# Tuning a minibinder against a perlucin-like protein

The target, perlucin-like protein from Branchiostoma floridae: MSCNHGYSFRYPETCHFSCNHGYHLYAGSTSRTCRADRTWSGSAARCCPGGYKYYQPSQLCYKAFNQQSDYTSAAATCSSGGGTLAIPRDAGINTFLINLKNAVDSKAWFWFGLTDRDQEGSWVWADGVALGHFNQWGPGRPDNATKNEDCALYWPQKDNKWSDFPCSETSLKFICQVGT

The starting binder, 75 residues long: LNLDLDTKDPEFEKKLKEKLKENRDELKKEVGPGESLDLGNGMVFNRLQDGKYKVIYEVGDKHKTVTIEASELDQ

A model of the two together, with the target as the first chain:
């Protein structure tokens, strides 16, 4: 954000907003005026990296990658972009991610950010929060009968319900999320 | 492509590889690197960027994977 005067205490003061290098504006105003009542005109800028899509209810950017990877490598790719594997914490986010991945490859399995790698049977989101009440597990899933590391995925052959599979599987694609 | 194979067959993986080999030209035409094809009965054929192929399938409540090397399909 840069302002005409370089000072934030004067009004009416017009400030210009641009996205950081490599980010693109998806919503909000590029020019905002501080009003006499200390409110801003317009709305806050919402920026996403190239190829990411903004989802307003979560205020996050998401991208489904057309790239096959194991879970650890997928997580590293998301992290290098400043984010994590996507977290479908509610039904709205879950539907948005499914639509996003279907535009990329509707038949492939996609990793998202949920695992029980640290403790078998205890599923944890990529941000460290335990799995809450919302889930979309498919028939018979998760399968906690083994002690192998398992990671969650979208299972298109069962209406994009969630499944679990060894995190070392390399044939899955993945979805990242990142802050604006 | 829909393969009529029984995943509970003790010889399933052998028969799967035979069917994939029989259909190799069609599979390579339909499925590019990084793409997938639904084979029916919950089976998914995956062509990997590194030249390998994988079929993911289900037996009971377990997901299973068969890895097929490029030489097994390319002859």
């Amino acid at each position: 954000m840069s302002c005409n005067h370089g000072y934030s205490f004067r009004y009416p003061e017009t400030c210009h907003f641009s996205c950081n290098h490599g980010y693109h504006l998806y919503a909000g105003s590029t020019s905002r005026t501080c009003r006499a009542d200390r409110t801003w005109s317009g709305s806050a800028a919402r920026c996403c990296p190239g190829g990411y899509k903004y989802y307003q209810p979560s205020q996050l950017c998401y991208k489904a990658f057309n790239q096959q990877s194991d879970y650890t490598s997928a997580a590293a790719t998301c992290s290098s972009g400043g984010g994590t594997l996507a977290i479908p914490r509610d039904a709205g986010i879950n539907t948005f991610l499914i639509n996003l991945k279907n535009a990329v490859d509707s038949k492939a399995w996609f990793w998202f950010g949920l695992t029980d790698r640290d403790q078998e049977g205890s599923w944890v989101w990529a941000d460290g929060v335990a799995l809450g009440h919302f889930n979309q597990w498919g028939p018979g899933r998760p399968d906690n009968a083994t002690k192998n590391e398992d990671c969650a995925l979208y299972w298109p052959q069962k209406d994009n319900k969630w499944s679990d599979f060894p995190c070392s599987e390399t044939s899955l694609k993945f979805i990242c999320q990142v802050g604006t | 492509l829909n393969l009529d194979l029984d995943t509970k067959d003790p010889e399933f993986e052998k028969k799967l590889k035979e069917k994939l080999k029989e259909n190799r030209d069609e599979l390579k035409k339909e499925v590019g690197p990084g793409e997938s094809l639904d084979l029916g009965n919950g089976m998914v054929f995956n062509r990997l960027q590194d030249g390998k192929y994988k079929v993911i399938y289900e037996v009971g409540d377990k997901h299973k994977t068969v890895t097929i090397e490029a030489s097994e399909l390319d002859q």

The binder lays four strands across a site built from loops and strands. There the target offers aromatic W109, W155 and F165, charged K107, R141, D143 and E169, and polar Q68, T170 and S171.

All structures here are computed, and every verdict on binding is a prediction from a modeled interface, not a measurement. Each candidate makes one or two swaps in the baseline, the best binder so far.

## 1. N46H

If I introduce N46H, does predicted binding go down? Yes, it drops. In strand 2, the binder's N46 rests against target S171. With histidine, the binder cannot be placed reliably, perhaps because the ring is too bulky for this spot.

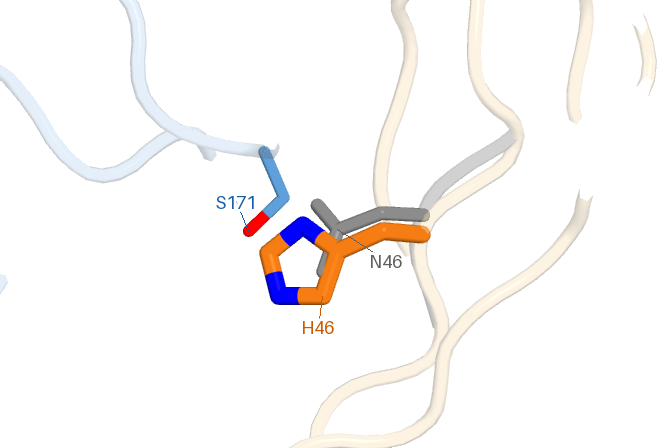
N46H near target S171, with the old side chain gray, the new one orange and the target blue. These views use one predicted model apiece and draw its polar contacts as dashes; some don't hold up in repeat predictions, and the text doesn't count them.

## 2. V44T/I56V

True or false: V44T/I56V would cost the binder some binding. True, predicted binding falls. The binder's V44 (strand 2) meets target Q157, and its I56 (strand 3) lies against target W109 and F165. The candidate's position is uncertain. Trimming isoleucine may leave those aromatics less covered, but either swap could be responsible.

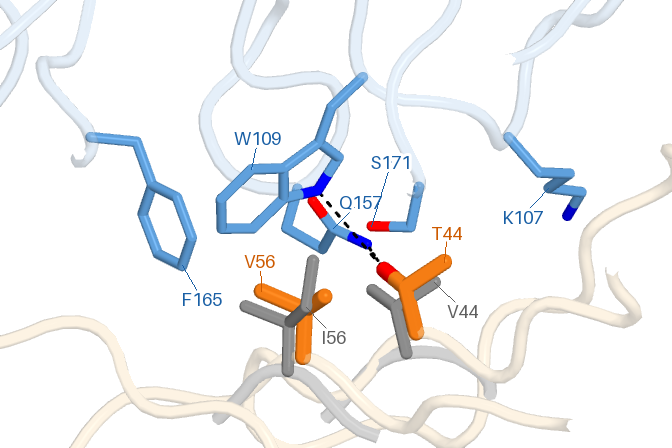
V44T/I56V among target W109, Q157 and F165.

## 3. G34L/T65K

G34L/T65K: keep or toss? Toss; modeled binding worsens. The binder's G34 (strand 1) makes a backbone hydrogen bond to target K173, while its T65 (strand 4) grazes target F165 and E169. No dependable complex emerges after the swaps. Leucine might disturb a backbone shape that glycine allows, though its effect cannot be separated from the lysine's.

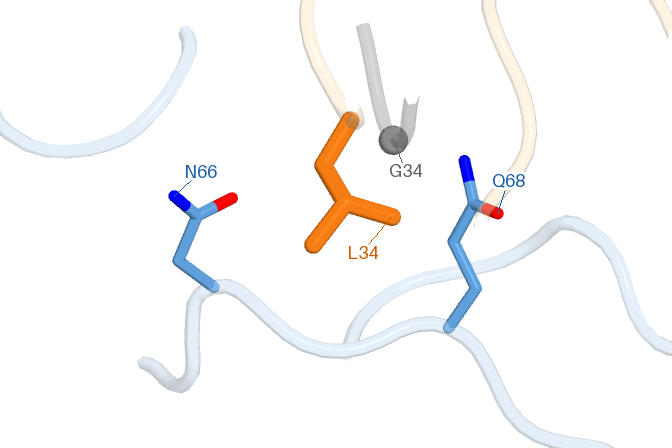
G34L beside target N66 and Q68.

## 4. L48G

Does L48G lower predicted binding? Yes, it does. The binder's L48, in strand 2, leans on target S171. Glycine removes that side chain and may loosen the strand, which could explain why the model finds no convincing placement.

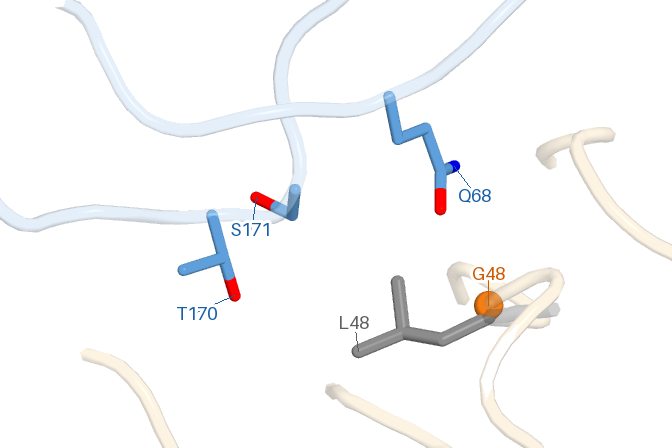
L48G beside target Q68, T170 and S171.

## 5. D61N

True or false: D61N would weaken binding. False; predicted binding rises, and this becomes the baseline. The binder's loop residue D61 hydrogen-bonds through its backbone to target R141, but sits near another negative charge, target D143. Asparagine keeps the bond and a similar shape without the charge, so it probably relieves repulsion.

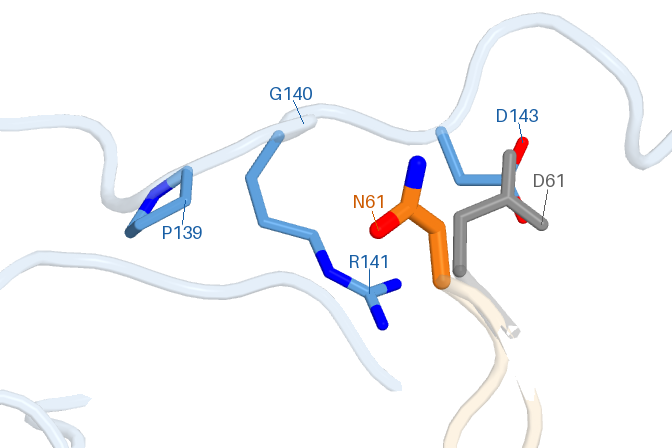
D61N near target R141 and D143.

## 6. H63D

H63D: keep or toss? Toss; computed binding is far worse. In strand 4, the binder's H63 nestles among target W109, R141, W155, S163 and F165, hydrogen-bonding to R141 and S163. Aspartate leaves the binder without a clear placement. A short, charged side chain likely suits this largely aromatic pocket poorly.

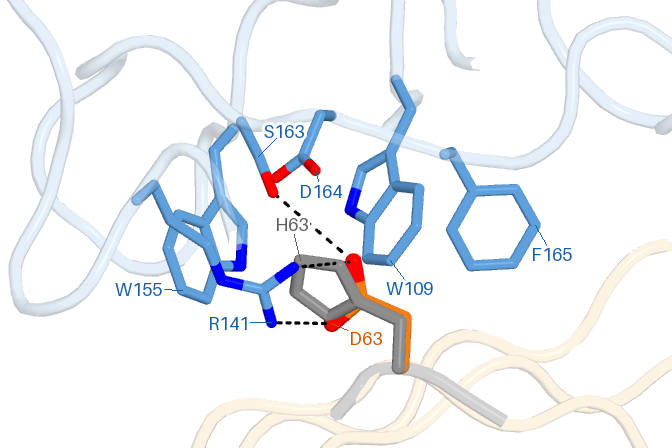
H63D among target W109, R141, W155, S163 and F165.

## 7. H63M

If I try H63M, does predicted binding go down? Yes, it declines. Methionine touches the same target residues as histidine, and binder T65 now presses on target F165, but the hydrogen bonds to target R141 and S163 disappear. Filling the pocket seems to be only part of histidine's job.

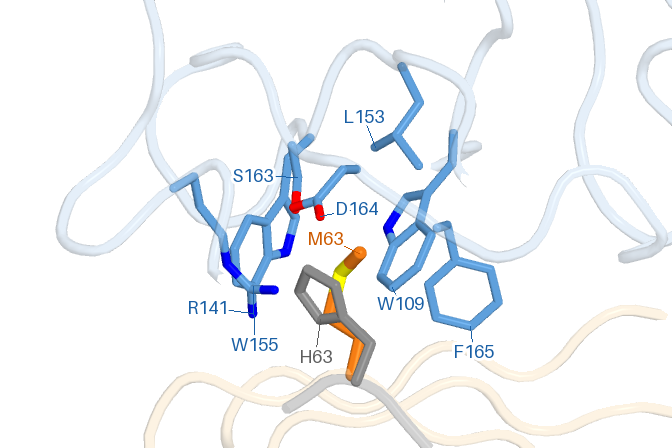
H63M surrounded by target W109, R141, W155, S163 and F165.

## 8. K62R/T65V

True or false: K62R/T65V would sacrifice some binding. False; modeled binding improves, and both strand 4 swaps join the baseline. Arginine preserves lysine's salt bridge to target D143. Valine trades the hydrogen bond that T65 by now makes to target E169 for nonpolar contact with target F165. Elsewhere, binder V44 loses its contact with target Q157. Neither swap is tested alone, so the source of the gain stays open.

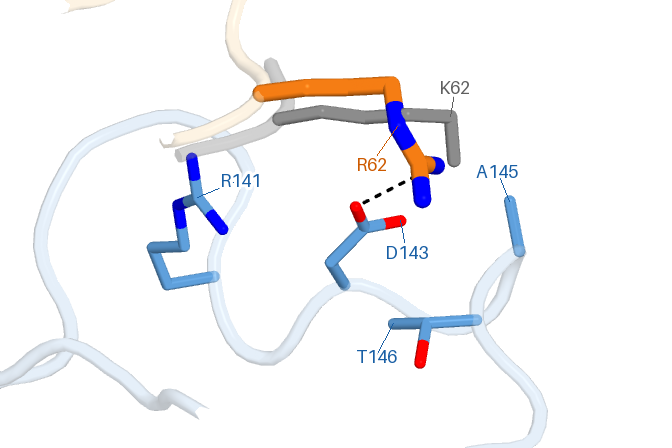
K62R near target R141, D143, A145 and T146.

## 9. R62L

R62L: keep or toss? Toss; predicted binding falls sharply. Leucine cannot form the salt bridge and only brushes target R141, D143 and T146. Binder V44 regains target Q157, while binder S36 slips off target K107. The lost charge pair is the likeliest cause.

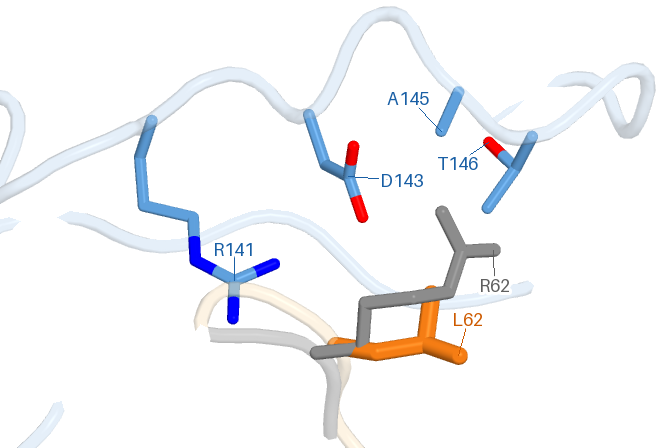
R62L beside target R141, D143 and T146.

## 10. R62P

Does R62P bring predicted binding down? Yes, steeply. The contacts shift as with leucine, and binder H63 also stops packing against target S163. Proline may distort the strand, but the shared loss of the bridge to target D143 suggests that charge matters here.

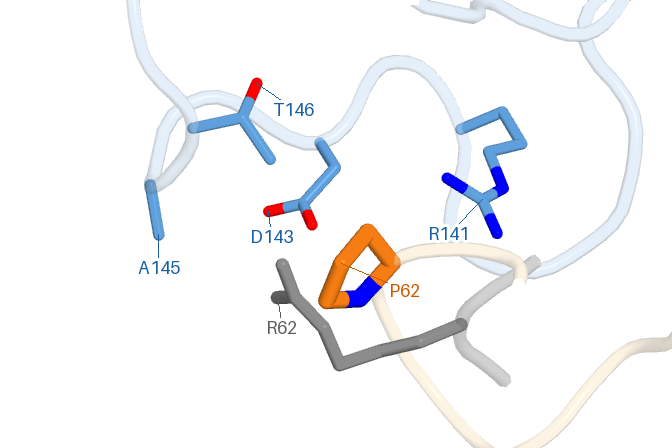
R62P beside target R141, D143 and T146.

## 11. L48M

True or false: L48M would cost some binding. False; the candidate is predicted to bind better and becomes the baseline. By this stage, binder L48 only skims target Q68, T170 and S171, whereas methionine settles against them. Its longer, flexible side chain probably follows this surface better than branched leucine.

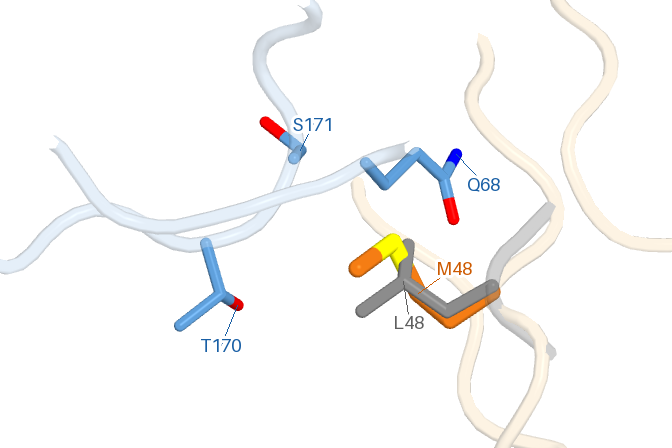
L48M next to target Q68, T170 and S171.

## 12. M48S

M48S: keep or toss? Toss; modeled binding is much weaker. Without methionine against target Q68, T170 and S171, the binder's position becomes uncertain. Serine is polar like these neighbors, but this result and the glycine one suggest that reach matters more than matching polarity.

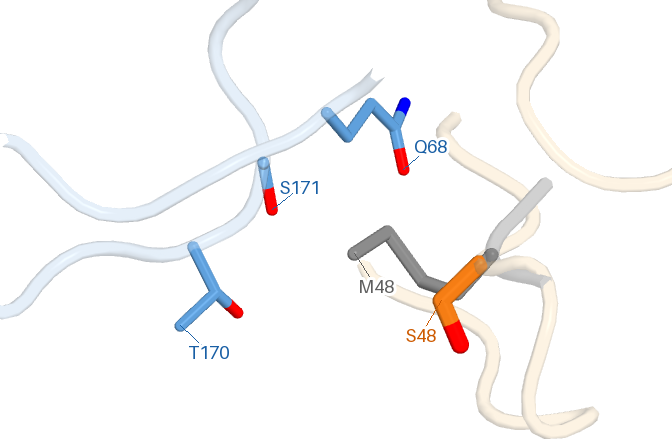
M48S next to target Q68, T170 and S171.

## 13. V65F

If I introduce V65F, does predicted binding go down? Yes, by a lot. Both side chains contact target F165, and binder V44 even recovers target Q157, so the contacts do not explain the loss. The ring may simply be too large.

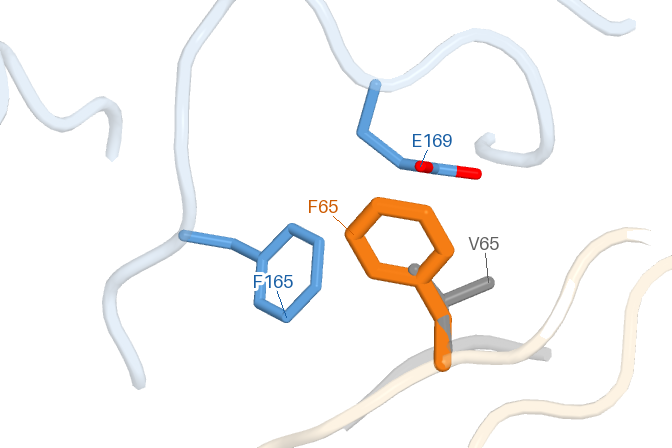
V65F near target F165 and E169.

## 14. S36K

True or false: S36K would weaken binding. True, and the predicted loss is large. In strand 1, binder S36 fits against target K107 and A108. Lysine yields no trustworthy complex, plausibly because it brings bulk and positive charge beside the target's own lysine.

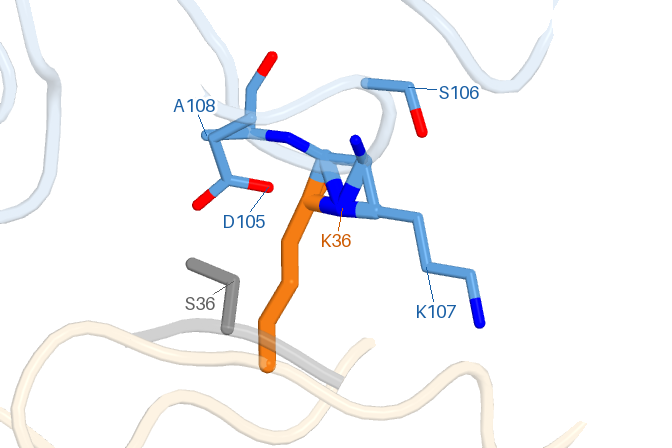
S36K alongside target D105, S106, K107 and A108.

## 15. E35Q/G60N

E35Q/G60N: keep or toss? Keep; predicted binding improves, and both swaps enter the baseline. Before and after, binder position 35 (strand 1) only grazes target Q68, D105 and K173, and loop position 60 makes no lasting contact.

The new contacts lie elsewhere. Binder S36 gains a backbone hydrogen bond to target D105, and binder D38 gains a salt bridge to target K107 and a hydrogen bond to target Q157. Removing a negative charge near target D105 might let strand 1 settle closer, but neither swap is isolated.

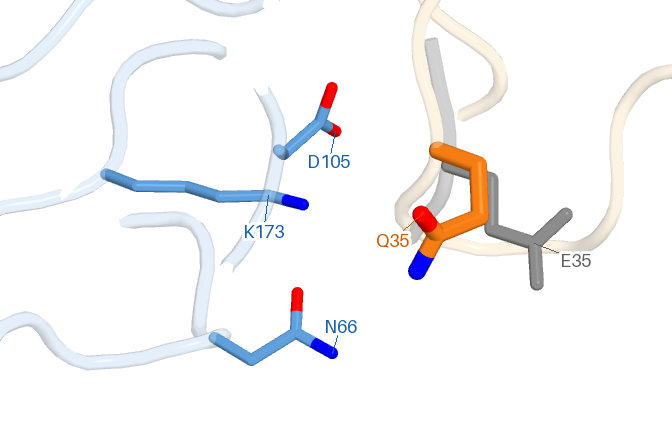
E35Q near target N66, D105 and K173.

## 16. E18Q/K29R

Does E18Q/K29R lower predicted binding? No, it holds about steady, and the baseline stays unchanged. Both positions lie in the binder's first helix, where neither old nor new side chains consistently touch the target.

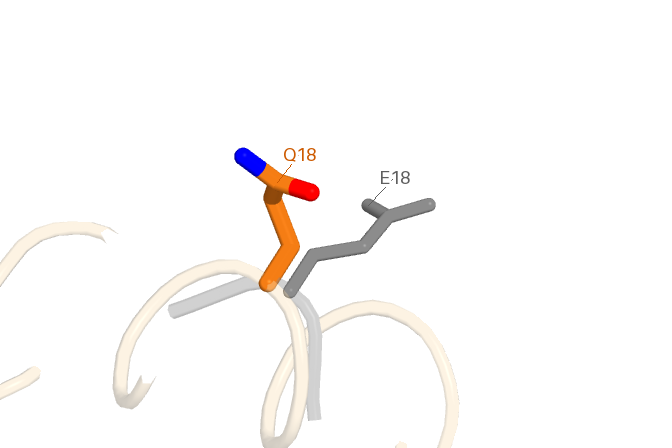
E18Q, with no target residue close enough to draw.

## What this target wants

The best design carries E35Q/L48M/G60N/D61N/K62R/T65V. It is predicted to bind far better than the start, with a confidently modeled interface.

Its sequence: LNLDLDTKDPEFEKKLKEKLKENRDELKKEVGPGQSLDLGNGMVFNRMQDGKYKVIYEVNNRHKVVTIEASELDQ

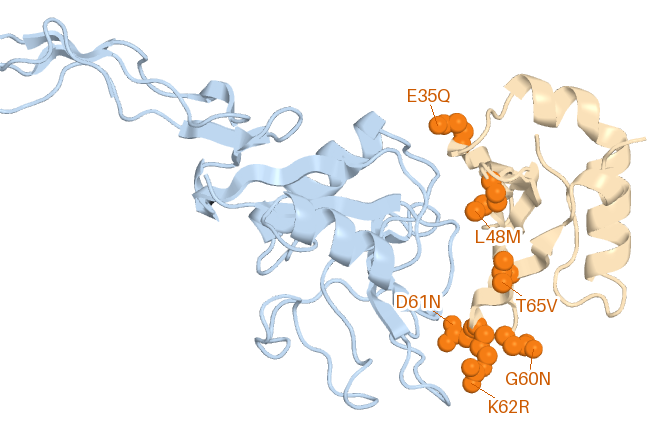
The final complex, with the target pale blue, the binder pale orange and side chains that differ from the start as orange spheres.

The predictions favor histidine at binder position 63, where it both fills the aromatic pocket and hydrogen-bonds to target R141 and S163. Near target D143, they favor a neutral residue at binder position 61 and a positive one at 62. At 48, long, flexible methionine fares best against target Q68, T170 and S171.

The favored binder also sets I56 and V44 against target W109, and V65 against target F165. It keeps G34, S36 and N46 compact, and pairs its D38, K54 and E58 with target K107, E169 and R141, respectively, although no swap tests those salt bridges.

On the binder, the predictions discourage like charges facing the target's, a nonpolar residue at 62, tiny side chains at 48, bulkier ones at 36, 46 or 65, and giving up the hydrogen bonds at 63.